The target is bL17, a protein of the large subunit of the bacterial ribosome: MKKLNVNAAHRLSMMRGMAESIIMTEKIETTVAKAKFLRGFVEKIITTAKASGIHPRRQAARHIKSREAMAKLFKELGPRYKDRPGGYTRIIRLGSRQGDGAQICRIELVK

The starting binder is a nanobody: DVQLQASGGGSVQAGGSLRLSCVASQNLLDFNLMGWYRQVPGSQRERVALISNGSKNYAGSVEGRFTISRDNAKNSIYLQMNNLKPEDSAVYYCRALLDSYYWGQGTQVTVSS

In silico complex, binder last:
């Protein structure tokens, strides 16, 4: 297991990867602490994707790397939540992980 | 440097099964997303199946026939392909997301009528 004092750049890189994962698979399991931060991060990206044009796409591309994920974000997720003012994700507690006792949850996109 | 090695391709008659394997050079827990893509000549690589921590995603054309799975102890993901059709013939690639996307070498799957 890798022990890191993750600086801001490393945290951002980790959040970007997790956000892309939830965009593509619509639910992931993680710690409650990470899910709370990830929720805000990914919901901001989805809100950006509700707007049209080149500017929103360039803003989202700061965080989302693959063409496939960008396409899903703008063609599917943005339209899916167009009439929803926020709250595109939910966090479901799954209990404690054996070993370190971390609080585990599932963060998922609402339907 | 991340290395992915795919294997398990081959030739099979329609209706048959194959199991693809992809071994990663490092702990699978480091990856945010892994999966299988396929490509026929002249086309873009298309998604077949994805696996994240706790979730799976399938292309509609393979759902119900293909199963992606993960064995963290072996640093491997698998694609079980059942009821194969000629349309499934392609080069299959595994892909993983860490700080960027990494691709394995392809493995050829050929399904004959």
């Amino acid at each position: 297991m890798k022990k890191l004092n993750v600086n801001a750049a490393h945290r951002l890189s980790m959040m970007r990867g997790m956000a892309e994962s939830i965009i593509m698979t619509e639910k992931i399991e993680t710690t409650v602490a990470k899910a709370k931060f990830l929720r805000g991060f990914v919901e901001k990206i989805i809100t950006t994707a509700k707007a049209s044009g080149i500017h929103p796409r360039r803003q989202a591309a700061r965080h989302i790397k693959s063409r496939e994920a960008m396409a899903k974000l703008f063609k599917e997720l943005g339209p899916r939540y167009k009439d929803r003012p926020g709250g595109y994700t939910r966090i479901i507690r799954l209990g404690s992980r054996q070993g370190d006792g971390a609080q585990i949850c599932r963060i998922e996109l609402v339907k | 440097d991340v290395q992915l090695q795919a294997s398990g391709g081959g030739s099979v008659q329609a209706g048959g099964s194959l199991r693809l394997s992809c071994v990663a050079s490092q702990n699978l827990l480091d990856f945010n997303l892994m999966g299988w893509y396929r490509q026929v000549p002249g086309s873009q690589r298309e998604r077949v199946a994805l696996i994240s921590n706790g979730s799976k995603n399938y292309a509609g054309s393979v759902e119900g026939r293909f199963t992606i799975s993960r064995d963290n102890a072996k640093n491997s993901i698998y694609l079980q392909m059942n009821n194969l059709k000629p349309e499934d013939s392609a080069v299959y690639y595994c892909r993983a997301l860490l700080d960027s996307y990494y691709w394995g070498q392809g493995t050829q799957v050929t399904v004959s009528s």

The site is mostly helical. The nanobody's CDR1 loop lies against the target helix at Gly17, Met18, Ser21 and Met24, and CDR2 runs from target Met24 and Thr25 onto the strand from Lys27 to Glu29. CDR3 meets target Gly17, Glu20 and Ser66, while the framework reaches target Glu68.

Residues are numbered sequentially along each chain, not by an antibody scheme. All structures and outcomes are computed rather than measured, with each effect judged by comparing predicted interfaces. Each round makes one mutation in the parent, the best design so far.

The first round changes serine 55 to tyrosine in CDR2, and the model finds the design less likely to bind. Ser55 hydrogen bonds to the backbone of target Thr25 and rests against Lys27. Tyrosine gives up that bond, spreads across target Lys27, Ile28, Glu29 and Arg106, and hydrogen bonds to Arg106. The wider contact does not pay, perhaps because this part of the loop accommodates a bulky ring poorly.

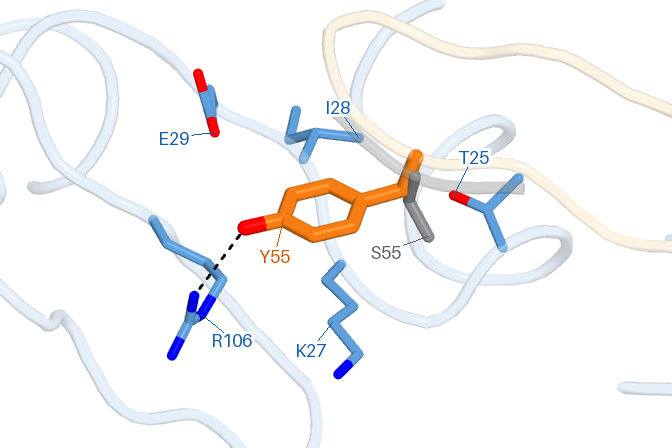
Serine 55 (gray) to tyrosine (orange), with target Thr25, Lys27, Ile28, Glu29 and Arg106 in blue. Only one of the repeated predictions is pictured each time, with dashes for its possible hydrogen bonds; the text follows the consensus of the predictions, so the two can differ.

Changing lysine 56 to threonine, also in CDR2, makes binding more likely by the model. Lys56 has no consistent contact with the target, and threonine only grazes target Thr25, so the contacts do not explain the gain. A short, branched side chain may help steady the loop. Thr56 is carried forward.

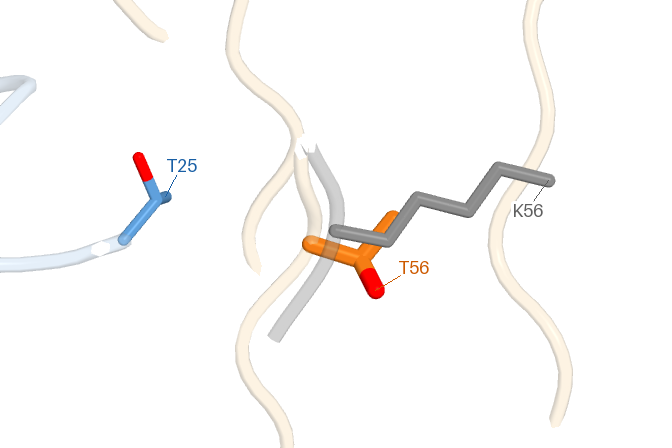
Lysine 56 to threonine, with target Thr25.

In the new parent, serine 55 to glycine raises the predicted likelihood of binding. The serine's hydrogen bond to target Thr25 goes, and glycine only brushes Thr25 and Lys27. Glycine can adopt backbone angles that are costly for other residues, so the loop may settle more easily beside the target strand. Gly55 joins Thr56 in the parent.

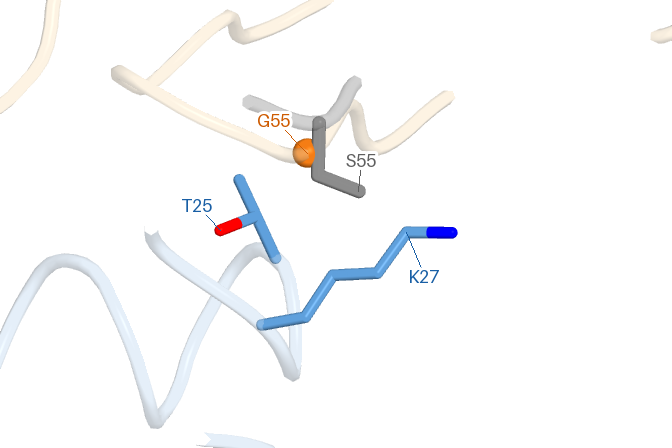
Serine 55 to glycine, with target Thr25 and Lys27.

With serine 52 to arginine in CDR2, the design is far less likely to bind, by the model. Ser52 sits against target Thr25 and hydrogen bonds to both that residue and the backbone of Lys27. Arginine trades all this for contact with target Ile28. Binder Asn53 also loses a hydrogen bond to target Glu29, and contacts with target Gly17 and Met18 are lost, although binder Asn32 gains a backbone bond to target Ser21. The long side chain probably cannot fit where the small hydroxyl does.

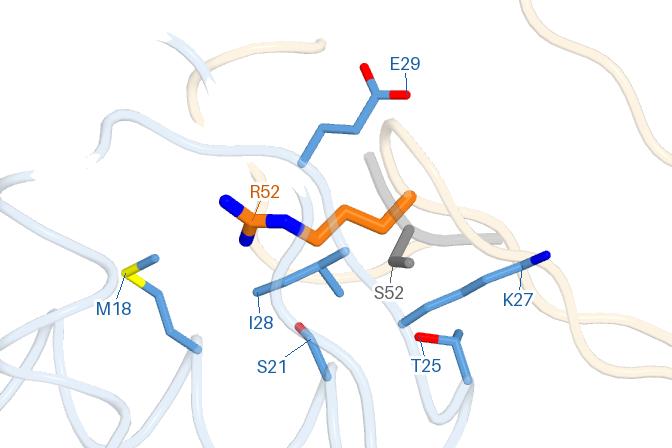
Serine 52 to arginine, with target Met18, Ser21, Thr25, Lys27, Ile28 and Glu29.

The next round changes asparagine 57 to proline in CDR2, and binding becomes less likely in the model. Asn57 touches target Met24 and hydrogen bonds to its backbone. Proline, which cannot donate a hydrogen bond, lies against target Thr25 instead. Contacts elsewhere are both gained and lost, but the missing bond and proline's constrained backbone are plausible causes.

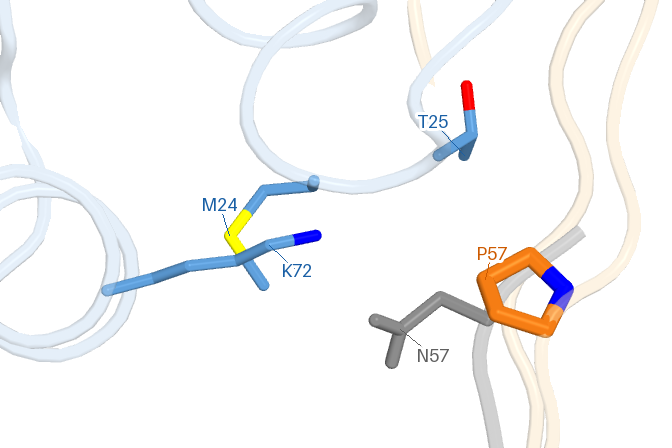
Asparagine 57 to proline, with target Met24, Thr25 and Lys72.

In CDR3, serine 100 to lysine leaves the predicted chance of binding about the same. Ser100 has only glancing contact with target Lys65, and the lysine finds no lasting partner. Little is lost or gained, and the parent keeps serine.

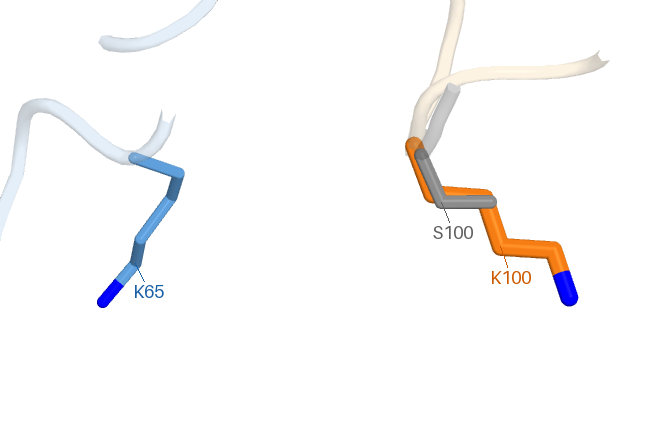
Serine 100 to lysine, with target Lys65.

Next door, aspartate 99 to glutamate gives a design that the model finds about as likely to bind. Both residues hydrogen bond to target Lys65 through their backbone, which may be why a longer side chain matters little. Asp99 stays.

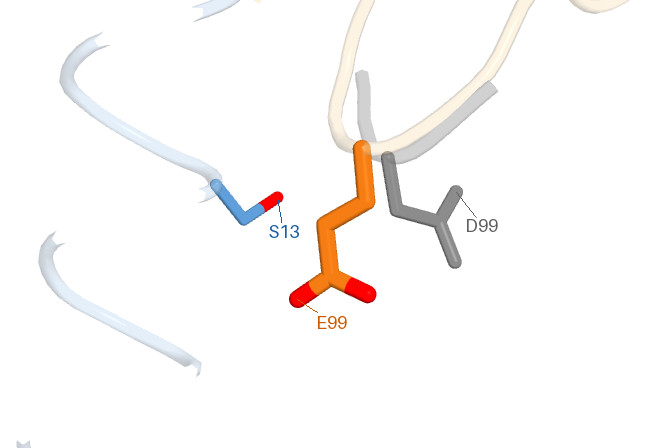
Aspartate 99 to glutamate, with target Ser13.

Mutating glycine 55 to alanine lowers the modelled likelihood of binding. Alanine presses against target Thr25 and Lys27, which glycine only skims. Serine and alanine both fare worse than glycine here, and tyrosine fares worse than serine. Together they suggest that backbone freedom or close approach is worth more at this position than side-chain contact.

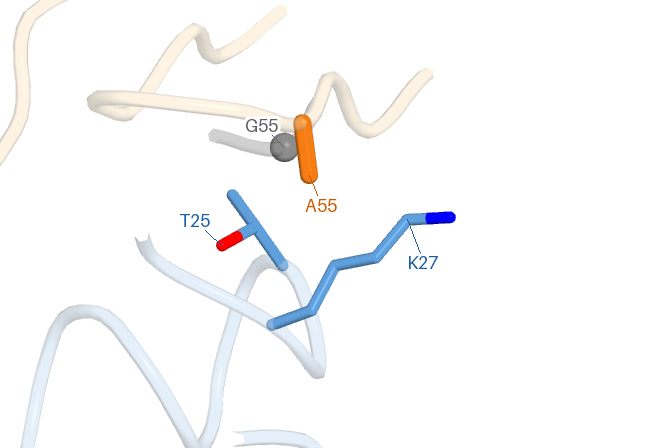
Glycine 55 to alanine, with target Thr25 and Lys27.

In CDR1, asparagine 32 to phenylalanine makes the design more likely to bind, according to the model. Asn32 lies against target Gly17 and Met18, and phenylalanine keeps both while reaching Met14. A glycine leaves an open patch on a helix, and the neighbouring methionines offer pliable, nonpolar surface, so a flat ring is probably a better match than a small amide. Phe32 is carried forward with Gly55 and Thr56.

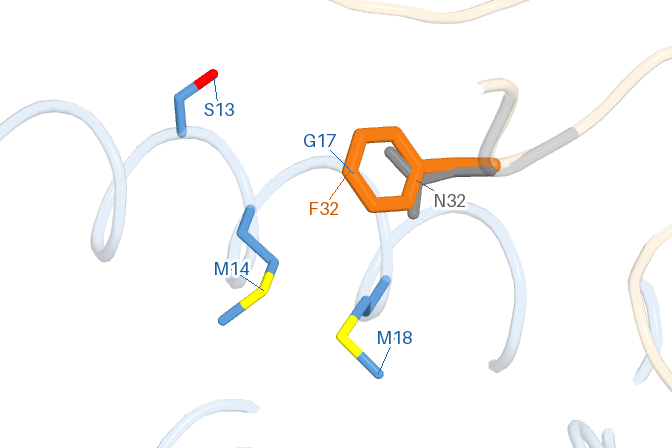
Asparagine 32 to phenylalanine, with target Ser13, Met14, Gly17 and Met18.

Changing tyrosine 101 to phenylalanine in CDR3 makes little difference to how likely the model finds binding. Tyr101 hydrogen bonds to target Glu20 and touches both Glu20 and Ser66. Without the hydroxyl, the ring keeps only the Ser66 contact. The bond seems to add little, as is common when water can take a partner's place. The parent is unchanged.

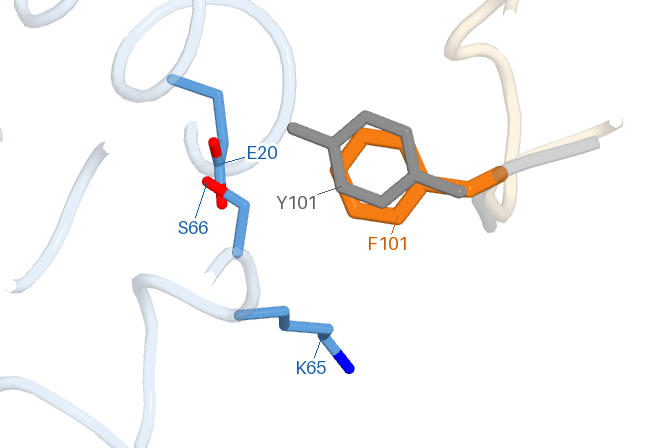
Tyrosine 101 to phenylalanine, with target Glu20, Lys65 and Ser66.

After phenylalanine 32 to histidine, binding is predicted to be about as likely as before. Histidine keeps the contacts with target Met14 and Gly17 but loses Met18. Both rings reach Met14, which asparagine does not, so shape and reach may count for more than hydrophobicity alone. Phe32 remains.

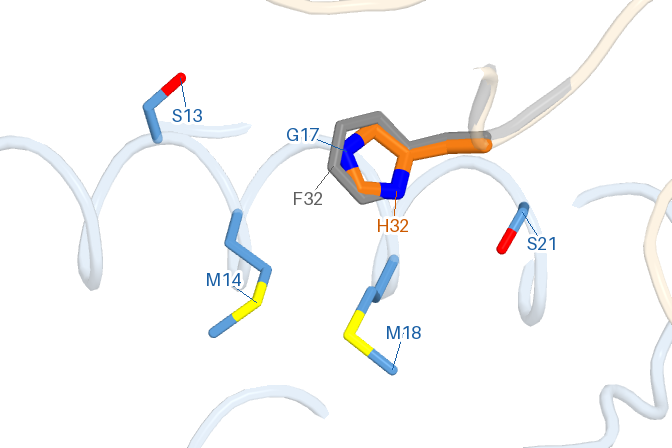
Phenylalanine 32 to histidine, with target Ser13, Met14, Gly17, Met18 and Ser21.

The mutation of tyrosine 101 to asparagine leaves the modelled likelihood of binding essentially level. The contacts with target Glu20 and Ser66 disappear, as does a salt bridge from binder Arg95 to target Glu68. Meanwhile, binder Phe32, Leu33 and Arg47 gain contacts with target Ser21, Glu20 and Met24, respectively, which may compensate. Tyr101 stays, although even its ring appears dispensable.

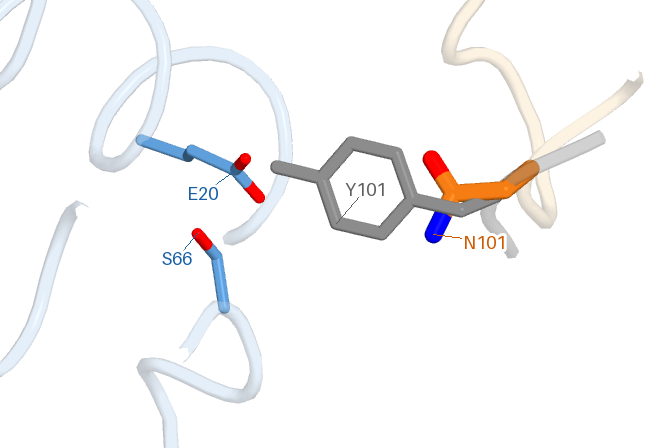
Tyrosine 101 to asparagine, with target Glu20 and Ser66.

With arginine 95 to glycine in CDR3, the model finds the design neither more nor less likely to bind. The salt bridge to target Glu68 is lost, and binder Tyr37 also lets go of that glutamate, while binder Arg47 comes into contact with it. The interface apparently does not depend on one particular arrangement around Glu68. The parent keeps Arg95.

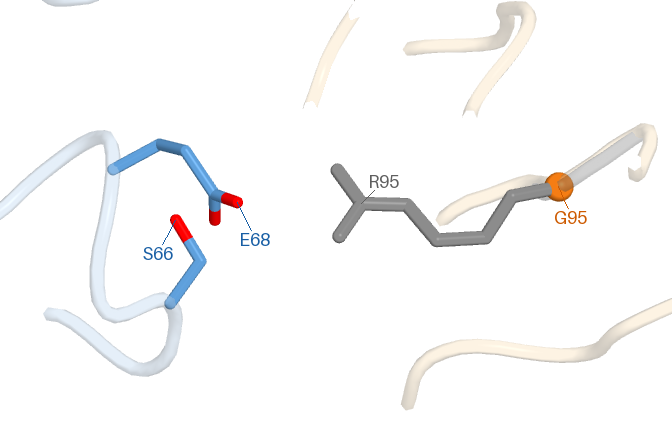
Arginine 95 to glycine, with target Ser66 and Glu68.

Back in CDR2, serine 52 to phenylalanine makes binding far less likely by the model. The ring still touches target Thr25 and Lys27 but cannot make serine's hydrogen bonds to them. Binder Asn57 loses its hold on target Met24, and binder Leu33 leaves target Ser21, despite new contacts from binder Phe32 and Asn53. A charged and an aromatic replacement both cost heavily, which points to a need for small size, a hydroxyl, or both.

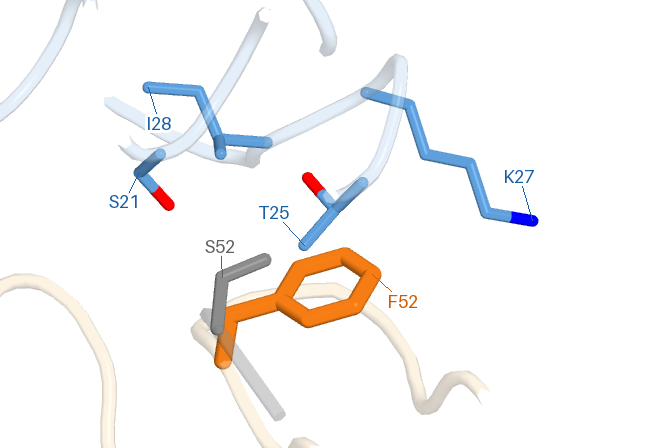
Serine 52 to phenylalanine, with target Ser21, Thr25, Lys27 and Ile28.

Changing leucine 97 to serine in CDR3 leaves the design about as likely to bind in the model. Leucine rests against target Glu20, which serine hardly reaches, and binder Tyr101 loses contact with target Ser66. However, binder Leu33 now touches Glu20 and binder Arg95 forms a salt bridge with it, perhaps making up the difference. Leu97 is retained.

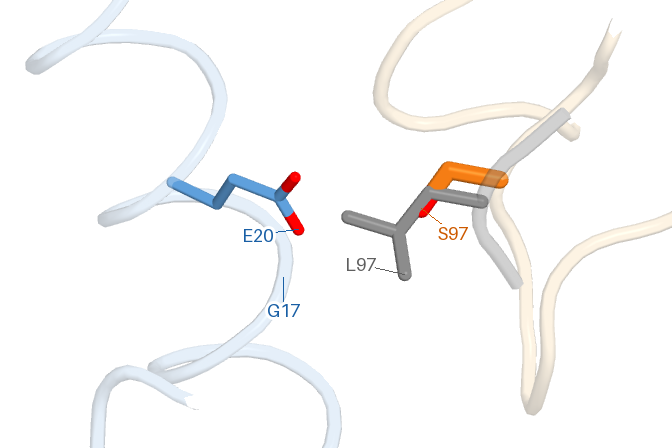
Leucine 97 to serine, with target Gly17 and Glu20.

For arginine 95 to isoleucine, the predicted chance of binding holds steady. Isoleucine makes no persistent target contact, and binder Arg47 again meets target Glu68 as the salt bridge goes. This agrees with the glycine result and suggests that the charge pair contributes little overall. The mutation is not kept.

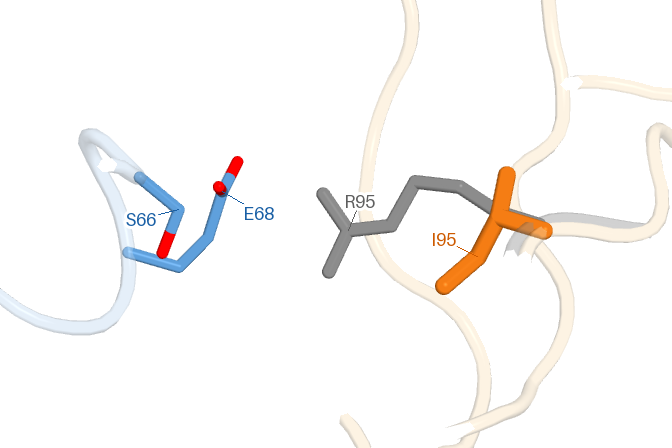
Arginine 95 to isoleucine, with target Ser66 and Glu68.

Mutating serine 100 to arginine has no clear effect on the modelled likelihood of binding. In this parent, neither residue stays in contact with the target. As with lysine, the added charge seems to have nothing to act on, and Ser100 stays.

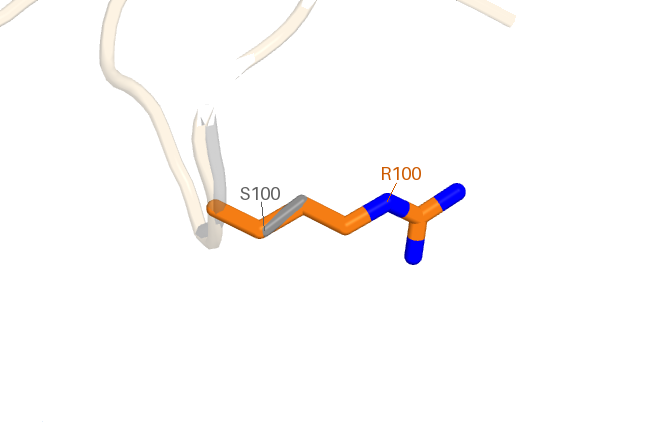
Serine 100 to arginine, with no target residue close enough to be drawn.

The best design combines asparagine 32 to phenylalanine, serine 55 to glycine and lysine 56 to threonine. By the model, it is far more likely to bind than the starting nanobody, and its interface is predicted with confidence. Its sequence is: DVQLQASGGGSVQAGGSLRLSCVASQNLLDFFLMGWYRQVPGSQRERVALISNGGTNYAGSVEGRFTISRDNAKNSIYLQMNNLKPEDSAVYYCRALLDSYYWGQGTQVTVSS

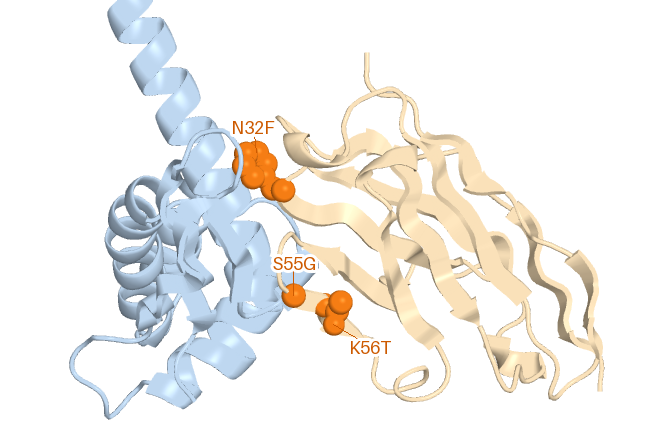
The final complex, with the target in pale blue, the binder in pale orange and the side chains that differ from the start as orange spheres.

Against this target, the predictions favor a CDR2 that fits closely where the helix gives way to the strand, with hydrogen bonds mainly to the target's backbone. Binder Ser52 bonds to target Thr25 and Lys27, binder Asn53 to target Glu29, and binder Asn57 to target Met24. Glycine is preferred at binder position 55, where in the final design it makes a backbone-to-backbone bond with target Lys27. Threonine is preferred to lysine at 56, for reasons the contacts leave open.

In CDR1, the predictions favor a flat ring at position 32, phenylalanine or histidine, over target Met14 and Gly17. Binder Leu33 and Leu50 cover target Met24, although they, like Asn53, are untested. CDR3 positions 95, 97, 99, 100 and 101 tolerate each single mutation tried without gaining from any. The changes to avoid, by the model, lie in CDR2: a bulky residue at 52 above all, proline at 57, and added side-chain bulk at 55, even when it touches more of the target.